Nanobody variants against a Bacteroidota peptidyl-prolyl cis-trans isomerase

The nanobody covers a mixed surface of strands, loops and short helices on this Bacteroidota peptidyl-prolyl cis-trans isomerase. Aromatic and aliphatic side chains lie there beside a polar loop bearing lysine, glutamine and glutamate.

Target sequence: MKTKIVLFFAIGMLISCMNPQPRKPVSIKTVSEDETSILLNKSIIKNEEAVFKALMAKDSLTAYIASPNGFWYTYNVKSTNLQLPEVGDKILYTFDVFNVENNLIYGAQEIGLQSYVVDKQELLEGLRNGLKLMHEGDVVTFLFPSHKVYGYAGDQNKIGINQSLIYKVQLIKINKKNESN

Starting nanobody: QVQLVESGGGLVQPGGSLRLSCAASGFLIIFSAMNWVRQPPGKGLEWVSGIGPHGGTTVYADSVEGRFTIIRDNDKKMVYLQMTSLKTEDTAVYYCAKDLVFGDEDDLEGLGHEGQGTQVTVSS

In silico complex, binder last:
Amino acid sequence: MKTKIVLFFAIGMLISCMNPQPRKPVSIKTVSEDETSILLNKSIIKNEEAVFKALMAKDSLTAYIASPNGFWYTYNVKSTNLQLPEVGDKILYTFDVFNVENNLIYGAQEIGLQSYVVDKQELLEGLRNGLKLMHEGDVVTFLFPSHKVYGYAGDQNKIGINQSLIYKVQLIKINKKNESN
Amino acid sequence: QVQLVESGGGLVQPGGSLRLSCAASGFLIIFSAMNWVRQPPGKGLEWVSGIGPHGGTTVYADSVEGRFTIIRDNDKKMVYLQMTSLKTEDTAVYYCAKDLVFGDEDDLEGLGHEGQGTQVTVSS
Repeated sequence: MKTKIVLFFAIGMLISCMNPQPRKPVSIKTVSEDETSILLNKSIIKNEEAVFKALMAKDSLTAYIASPNGFWYTYNVKSTNLQLPEVGDKILYTFDVFNVENNLIYGAQEIGLQSYVVDKQELLEGLRNGLKLMHEGDVVTFLFPSHKVYGYAGDQNKIGINQSLIYKVQLIKINKKNESN
Repeated sequence: QVQLVESGGGLVQPGGSLRLSCAASGFLIIFSAMNWVRQPPGKGLEWVSGIGPHGGTTVYADSVEGRFTIIRDNDKKMVYLQMTSLKTEDTAVYYCAKDLVFGDEDDLEGLGHEGQGTQVTVSS
């Protein structure tokens, strides 16, 4: 993550401090405040997971799979293709984004066709790991806790703070790096 | 329909500064990596800089690193290239492009003109 490095331009000035981040104060309250922040984060994660577990329980006829990468998913369409995305492959995909009440936030038509070169471009952690599970032609619904998508910051548009999301992803094409047909 | 409109070019002296702007419409910029590419006179396209969809990753060509800064404002659907310490070899038409692999010159071979570009001329 390059967010700690800030190149600032001060002509005729040598600035040893990159993007100044406030130093976390070292005080008697620092230990208590750090403990409170850790507990709040654990509570947020626990609550989001509980919401998804309740959602999956109500959708009991659907086979959900728990990922070791901290999300759940289910196949809407499972293709017979055997190829998976690998580092350097160029994949084409579309997706819809829903809130946990299953209301559409962004539709695939509005988002448009997405192109991604595996592990060579920036992508949210949930989607990056989720696409690696998909074969060409798959349609998969992912249940992403907020820290796997936009986390605390949101997207500066319709997605807010600590918002868990449901992604319905279609992997359309895998173009393998440097391979000839 | 995707539209990318570049502006802010001009004539500057070596050592000068310019800020290029790219106005995006017809797509949700928040789902796209954004790039600046340039075409020097009589030469092909070369990749200049890229910024990830959320601004967490910025990457620069070696020739401009330390002098250029790419910035995005997703609320305004804008991408900027702040250029400083300009050199005559920075003279080019500059284009904004979406969803290029950062630093991959092969990805540029399929790139059409995304917009008209903006001319930057560095001359004494």

All structures and binding effects described here come from computation, not experiment. Residues are numbered sequentially along each chain, not by an antibody scheme. Each trial is compared with the parent sequence, meaning the best design up to that point.

1. Leucine goes in place of binder Phe31, which rests against target Phe95, Tyr106 and Ile111. The swap is predicted to destabilize the complex and is dropped. The variant has no reliable modelled pose, perhaps because leucine cannot fill this hydrophobic patch as a broad aromatic ring does.

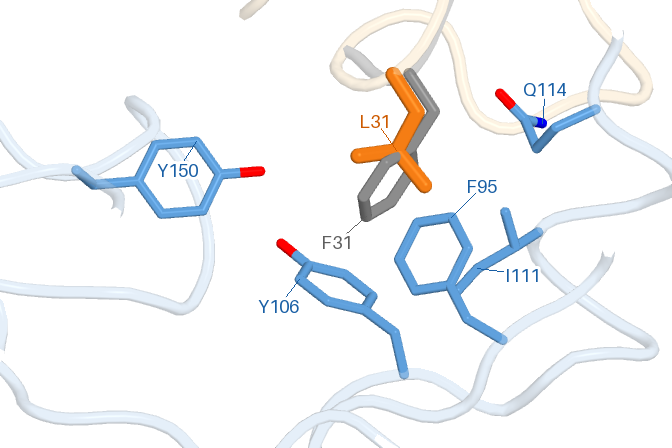
Leucine (orange) in place of Phe31 (gray), overlaid on the parent pose, with target Phe95, Tyr106 and Ile111 in blue. Each close-up shows one of several predicted models, with close polar atoms joined by dashes; the text goes by what most predictions agree on, which may be fewer bonds.

2. The binder takes lysine in place of Leu28 and tryptophan in place of Val59. Leu28 touches target Tyr106, Glu110 and Ile111, while Val59 has no lasting contact. Together the swaps are predicted to destabilize the complex, and neither is kept. No dependable pose emerges. A charge at a largely nonpolar contact may be the cause, but the two effects cannot be separated.

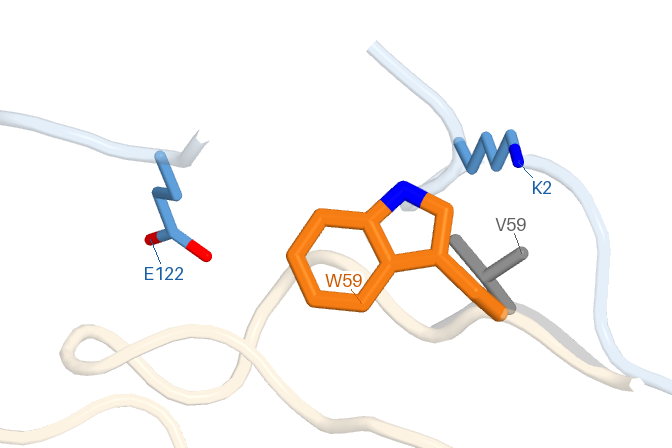
Tryptophan in place of Val59, overlaid on the parent pose, with target Lys2 and Glu122.

3. This trial puts tyrosine in place of binder Val101, which lies against target Val117, Lys120 and Gln121. Predicted stability is essentially unchanged, so valine stays. Tyrosine meets the same residues in a shifted pose, where binder His54 reaches target Glu122 and binder Asp107 forms a salt bridge with target Lys90. The shift may be what accommodates the ring.

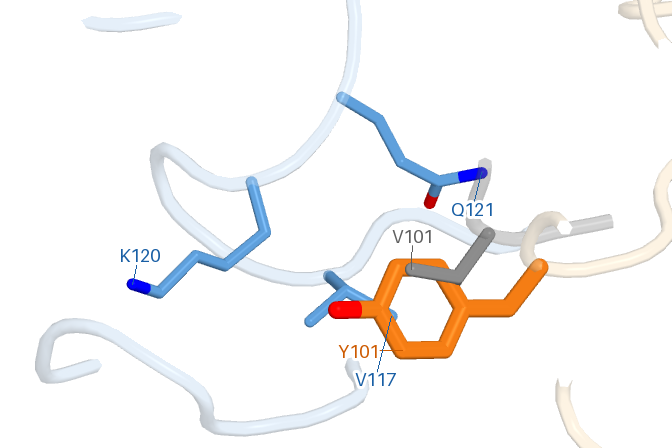
Tyrosine in place of Val101, with target Val117, Lys120 and Gln121.

4. Lysine stands in place of binder Ile30, a neighbor of target Tyr106. The change is predicted to destabilize the complex and is set aside. The binder can no longer be placed with confidence, and a nonpolar side chain probably suits the tyrosine ring better.

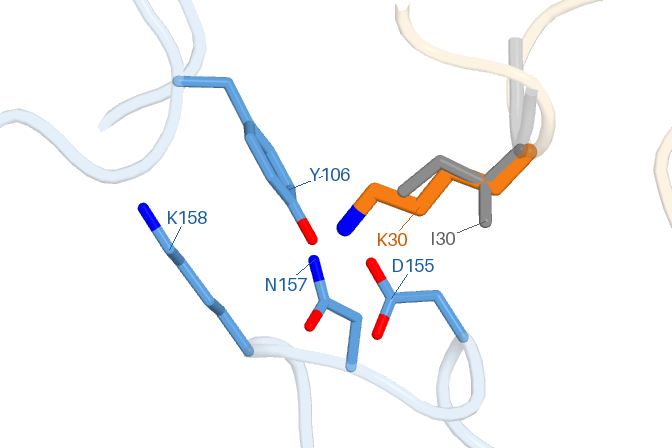
Lysine in place of Ile30, overlaid on the parent pose, with target Tyr106, Asp155 and Asn157.

5. Glutamine goes in place of binder Thr58, which makes no consistent target contact. The complex is predicted to be about as stable as before, and the parent sequence stands. Glutamine also stays clear of the target, which likely explains the result. Elsewhere, binder His54 gains packing and a backbone hydrogen bond with target Glu122, while binder Val101 loses touch with target Gln121.

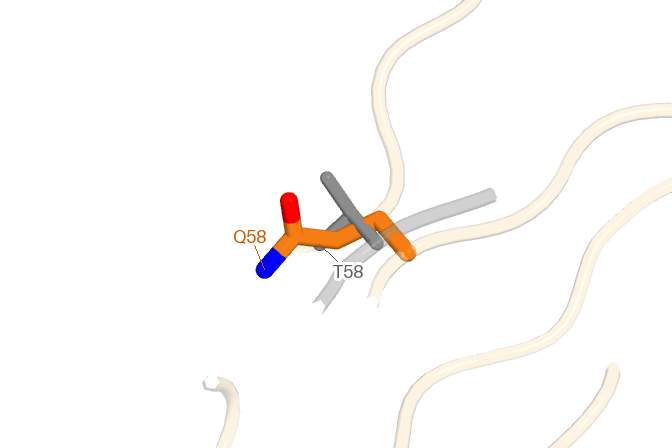
Glutamine in place of Thr58, with no target residue near enough to draw.

6. The swap is leucine in place of binder Asp99, which only grazes target Gln121. It is predicted to destabilize the complex, so aspartate remains. No trustworthy pose results. The faint original contact does not explain this, though leucine may fit poorly in polar surroundings.

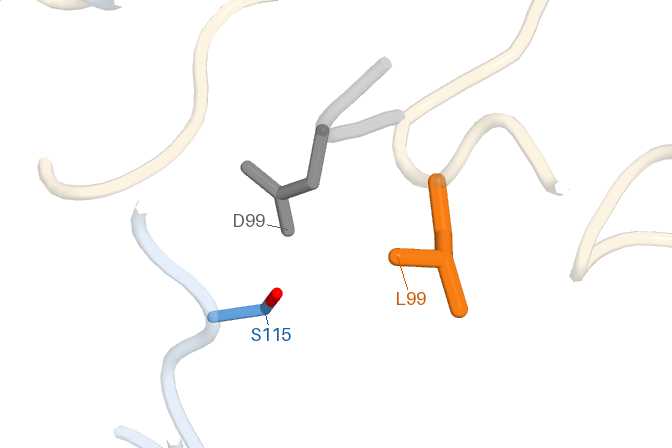
Leucine in place of Asp99, overlaid on the parent pose, with target Ser115.

7. Glycine is tried in place of the same Asp99, at the edge of target Gln121. The predicted effect on the complex is neutral, and the swap is not adopted. Glycine holds no steady contact, and the pose moves, parting binder His54 from target Tyr150 and binder Val101 from target Gln121. The aspartate side chain seems dispensable in this parent sequence.

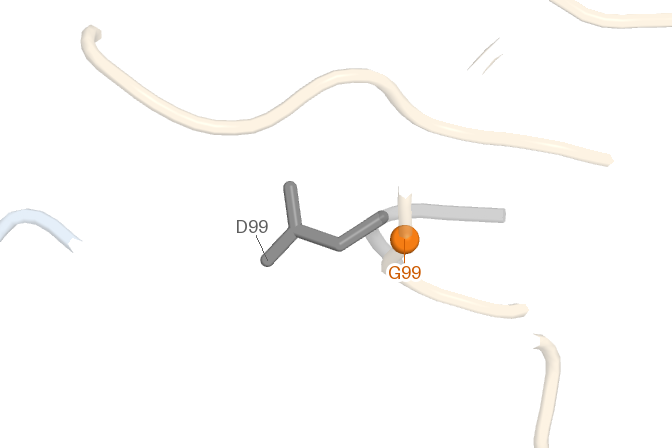
Glycine in place of Asp99, with the parent overlaid on the new pose and no target residue near enough to draw.

8. Asparagine goes in place of binder Leu28, which leans on target Tyr106, Glu110 and Ile111. This is predicted to destabilize the complex, and leucine is retained. The variant's pose is uncertain, but a small polar amide is plausibly a poor partner for the tyrosine and isoleucine.

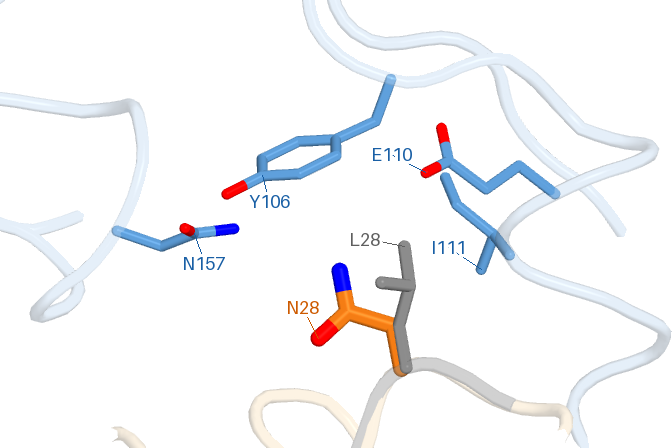
Asparagine in place of Leu28, overlaid on the parent pose, with target Tyr106, Glu110 and Ile111.

9. The binder receives asparagine in place of Phe31 and serine in place of Val101. The phenylalanine contacts target Phe95, Tyr106 and Ile111, and the valine contacts target Val117, Lys120 and Gln121. The pair is predicted to destabilize the complex and is discarded. No convincing pose is found. Lost hydrophobic packing is a likely cause, though each swap's share is unknown.

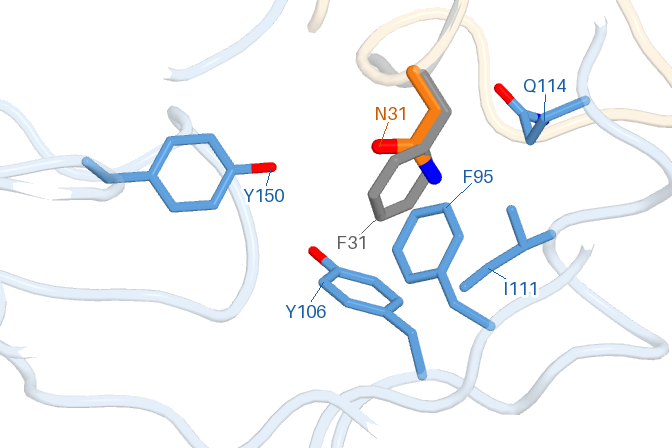
Asparagine in place of Phe31, overlaid on the parent pose, with target Phe95, Tyr106 and Ile111.

10. Leucine goes in place of binder Ile30, which touches target Tyr106, and arginine in place of binder Pro53, which touches target Glu122. The combination is predicted to stabilize the complex greatly and becomes the parent sequence. Leu30 keeps the tyrosine contact, Arg53 hydrogen-bonds to the backbone of target Ser115 and Glu122, and binder Asp107 gains a salt bridge with target Lys90. Arginine's reach toward backbone carbonyls offers an explanation, but this trial isolates neither swap.

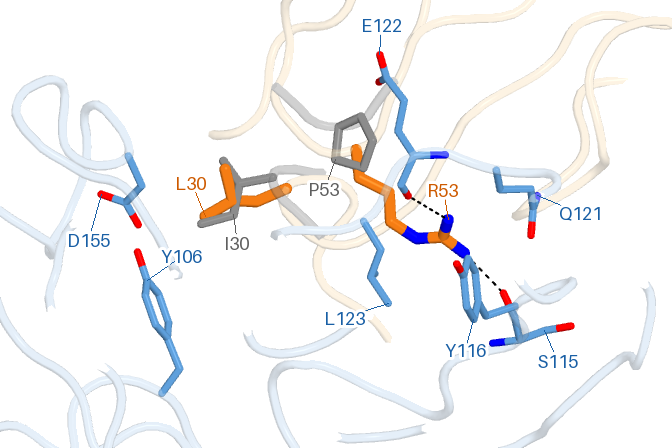
Arginine in place of Pro53 and leucine in place of Ile30, with target Tyr106, Ser115 and Glu122.

11. Asparagine stands in place of binder Asp99, which now sits against target Ser115 and bonds through its own backbone to target Gln121. The swap is predicted to destabilize the complex and is not kept. The backbone bond survives, but the serine contact goes, as do hydrogen bonds from binder Leu28 to target Glu110 and Ile111 and from binder Lys98 to target Leu113. Since glycine is tolerated in trial 7, aspartate may help seat the binder only in this newer parent sequence.

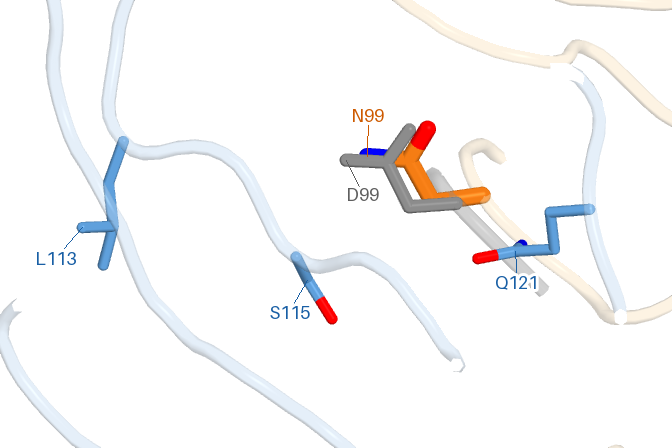
Asparagine in place of Asp99, with target Leu113, Ser115 and Gln121.

12. This trial puts methionine in place of binder Leu30, which rests on target Tyr106. Predicted to stabilize the complex, the swap is carried forward. Met30 touches the tyrosine and also target Asp155, probably because its longer, flexible chain extends farther while staying nonpolar.

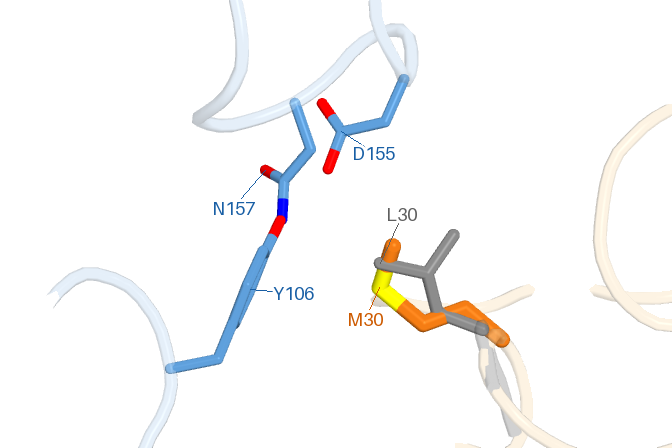
Methionine in place of Leu30, with target Tyr106, Asp155 and Asn157.

13. Lysine goes in place of binder Gly55, which has no persistent target contact. The change is predicted to stabilize the complex and joins the parent sequence. Lys55 lies against target Glu122, and the backbone of binder Arg53 gains a hydrogen bond to that glutamate. Opposite charges may add attraction, although no salt bridge is modelled between them.

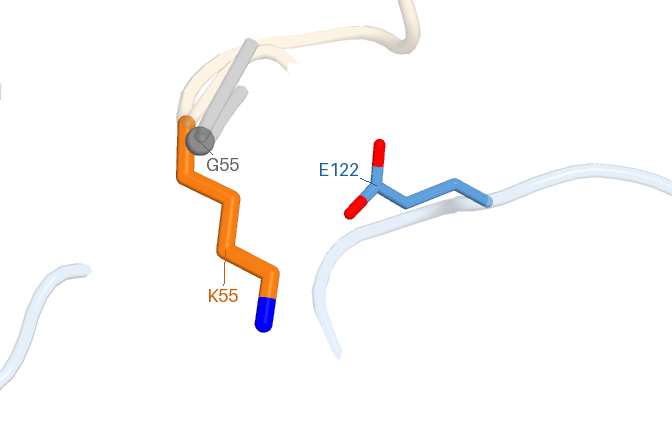
Lysine in place of Gly55, with target Glu122.

14. Methionine is tried in place of binder Val101, next to target Val117, Lys120 and Gln121. It is predicted to destabilize the complex severely, so valine stays. Methionine keeps Val117 and Lys120 but loses Gln121, and the backbones of binder Arg53 and Asp99 lose their bonds to target Glu122 and Gln121, respectively. Its shape may disturb this parent's fit; size alone is an unlikely cause, given tyrosine's neutral result in trial 3.

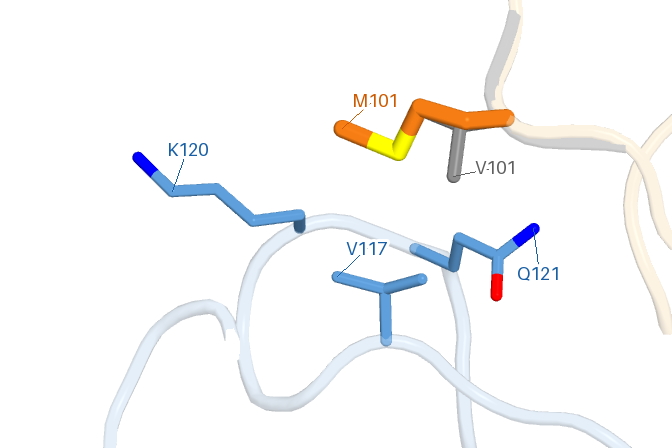
Methionine in place of Val101, with the parent overlaid on the new pose beside target Val117, Lys120 and Gln121.

15. Glycine goes in place of the same Val101, with its contacts to target Val117, Lys120 and Gln121. A large destabilization of the complex is predicted, and the swap is dropped. Glycine merely brushes Gln121. Binder Arg53 loses its own backbone's bond to target Glu122, and binder His54 separates from target Tyr150, suggesting that packing at position 101 steadies the wider interface.

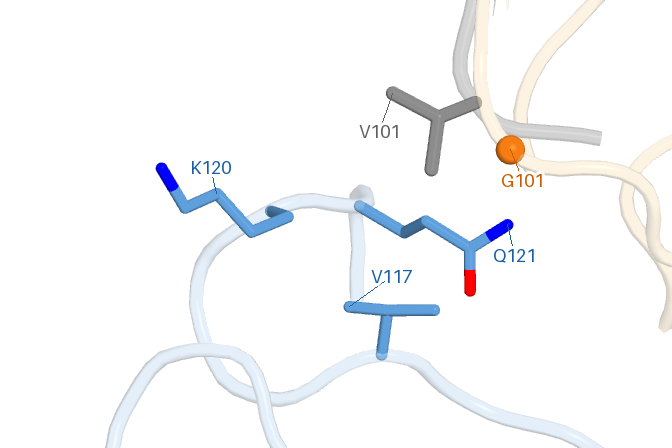
Glycine in place of Val101, with target Val117, Lys120 and Gln121.

16. The binder takes isoleucine in place of Arg53 and tyrosine in place of Leu100. Arg53 hydrogen-bonds to target Ser115 and Glu122, and the Leu100 backbone to target Gln121. These swaps are predicted to destabilize the complex strongly, and neither is retained. Ile53 keeps only its backbone bond to Glu122, while Tyr100 trades its hydrogen bond for packing against target Lys90, Ser115, Val117 and Gln121. Contacts also rearrange at binder Phe31, His54 and Asp99. The gains may not repay the loss of arginine's bonds, but tyrosine could carry its own cost.

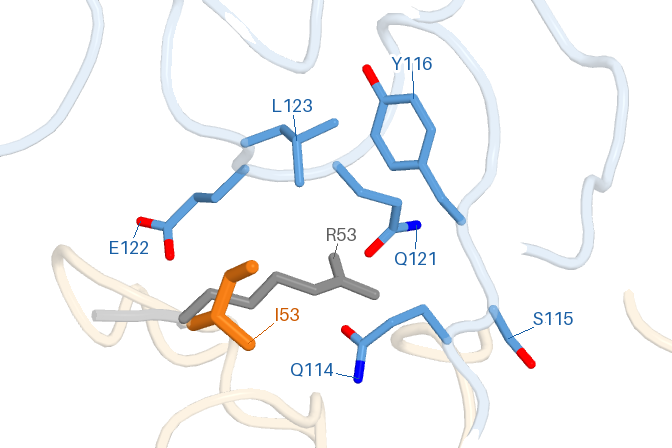
Isoleucine in place of Arg53, with target Ser115, Gln121 and Glu122.

17. Serine alone goes in place of binder Arg53, whose side chain bonds to the backbone of target Ser115 and Glu122. This is predicted to destabilize the complex sharply, and arginine remains. Serine scarcely reaches Glu122. It can donate a hydrogen bond, but appears too short to span the gap.

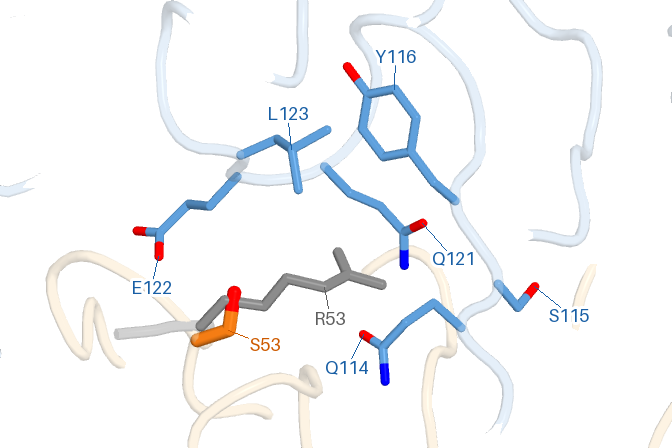
Serine in place of Arg53, with target Ser115, Gln121 and Glu122.

18. Glycine stands in place of binder Arg53, the partner of target Ser115 and Glu122, and valine in place of binder Leu100, whose backbone bonds to target Gln121. Together they are predicted to destabilize the complex greatly, leaving the parent sequence unchanged. Gly53 only skims Glu122, as Val100 does Gln121. Binder His54 exchanges packing on target Tyr150 for Leu123, and binder Lys55 reaches target Leu124. The result fits a need for arginine, though the valine's part is unresolved.

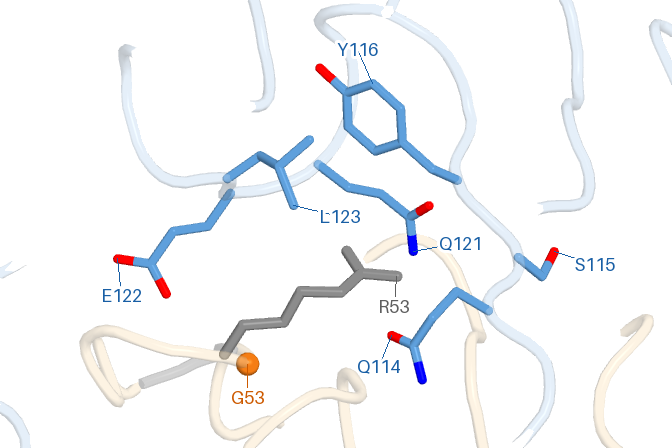
Glycine in place of Arg53, with target Ser115, Gln121 and Glu122.

The best design overall comes from trial 13, with methionine in place of Ile30, arginine in place of Pro53 and lysine in place of Gly55. Its interface is modelled with confidence, and its complex is predicted to be far more stable than the starting one.

Final nanobody: QVQLVESGGGLVQPGGSLRLSCAASGFLIMFSAMNWVRQPPGKGLEWVSGIGRHKGTTVYADSVEGRFTIIRDNDKKMVYLQMTSLKTEDTAVYYCAKDLVFGDEDDLEGLGHEGQGTQVTVSS

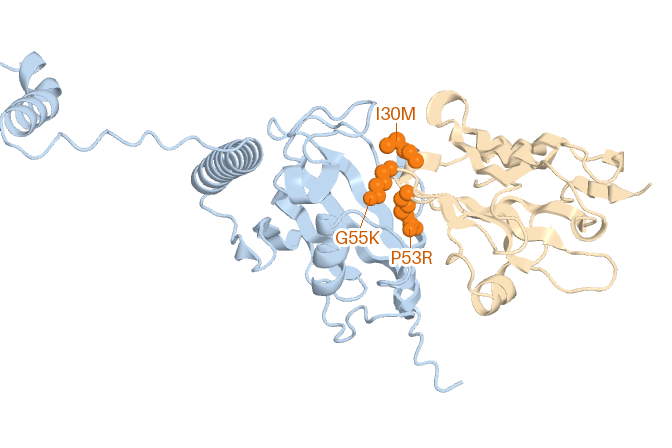
The whole final complex, with the target pale blue, the binder pale orange and the side chains that differ from the start as orange spheres.

Against the target's hydrophobic patch of Phe95, Tyr106 and Ile111, the predictions favor an aromatic phenylalanine at binder position 31 and a nonpolar leucine at 28, whose backbone also bonds to target Glu110 and Ile111. At binder position 30 they favor methionine, which in the final model rests on target Asp155.

Around target Ser115, Gln121 and Glu122, they favor long, positively charged side chains: arginine at binder position 53 to bond with the target backbone, and lysine at 55 beside the glutamate. Binder Val101 supplies compact packing against target Val117, Lys120 and Gln121. Binder His54, Thr57, Lys98, Asp99 and Leu100 add hydrogen bonds, though among these only Asp99 is varied on its own.

In the binder, the predictions argue against polar or charged side chains at 28 and 30, removing the ring at 31, shortening Arg53, leucine or asparagine at 99, and methionine or glycine at 101.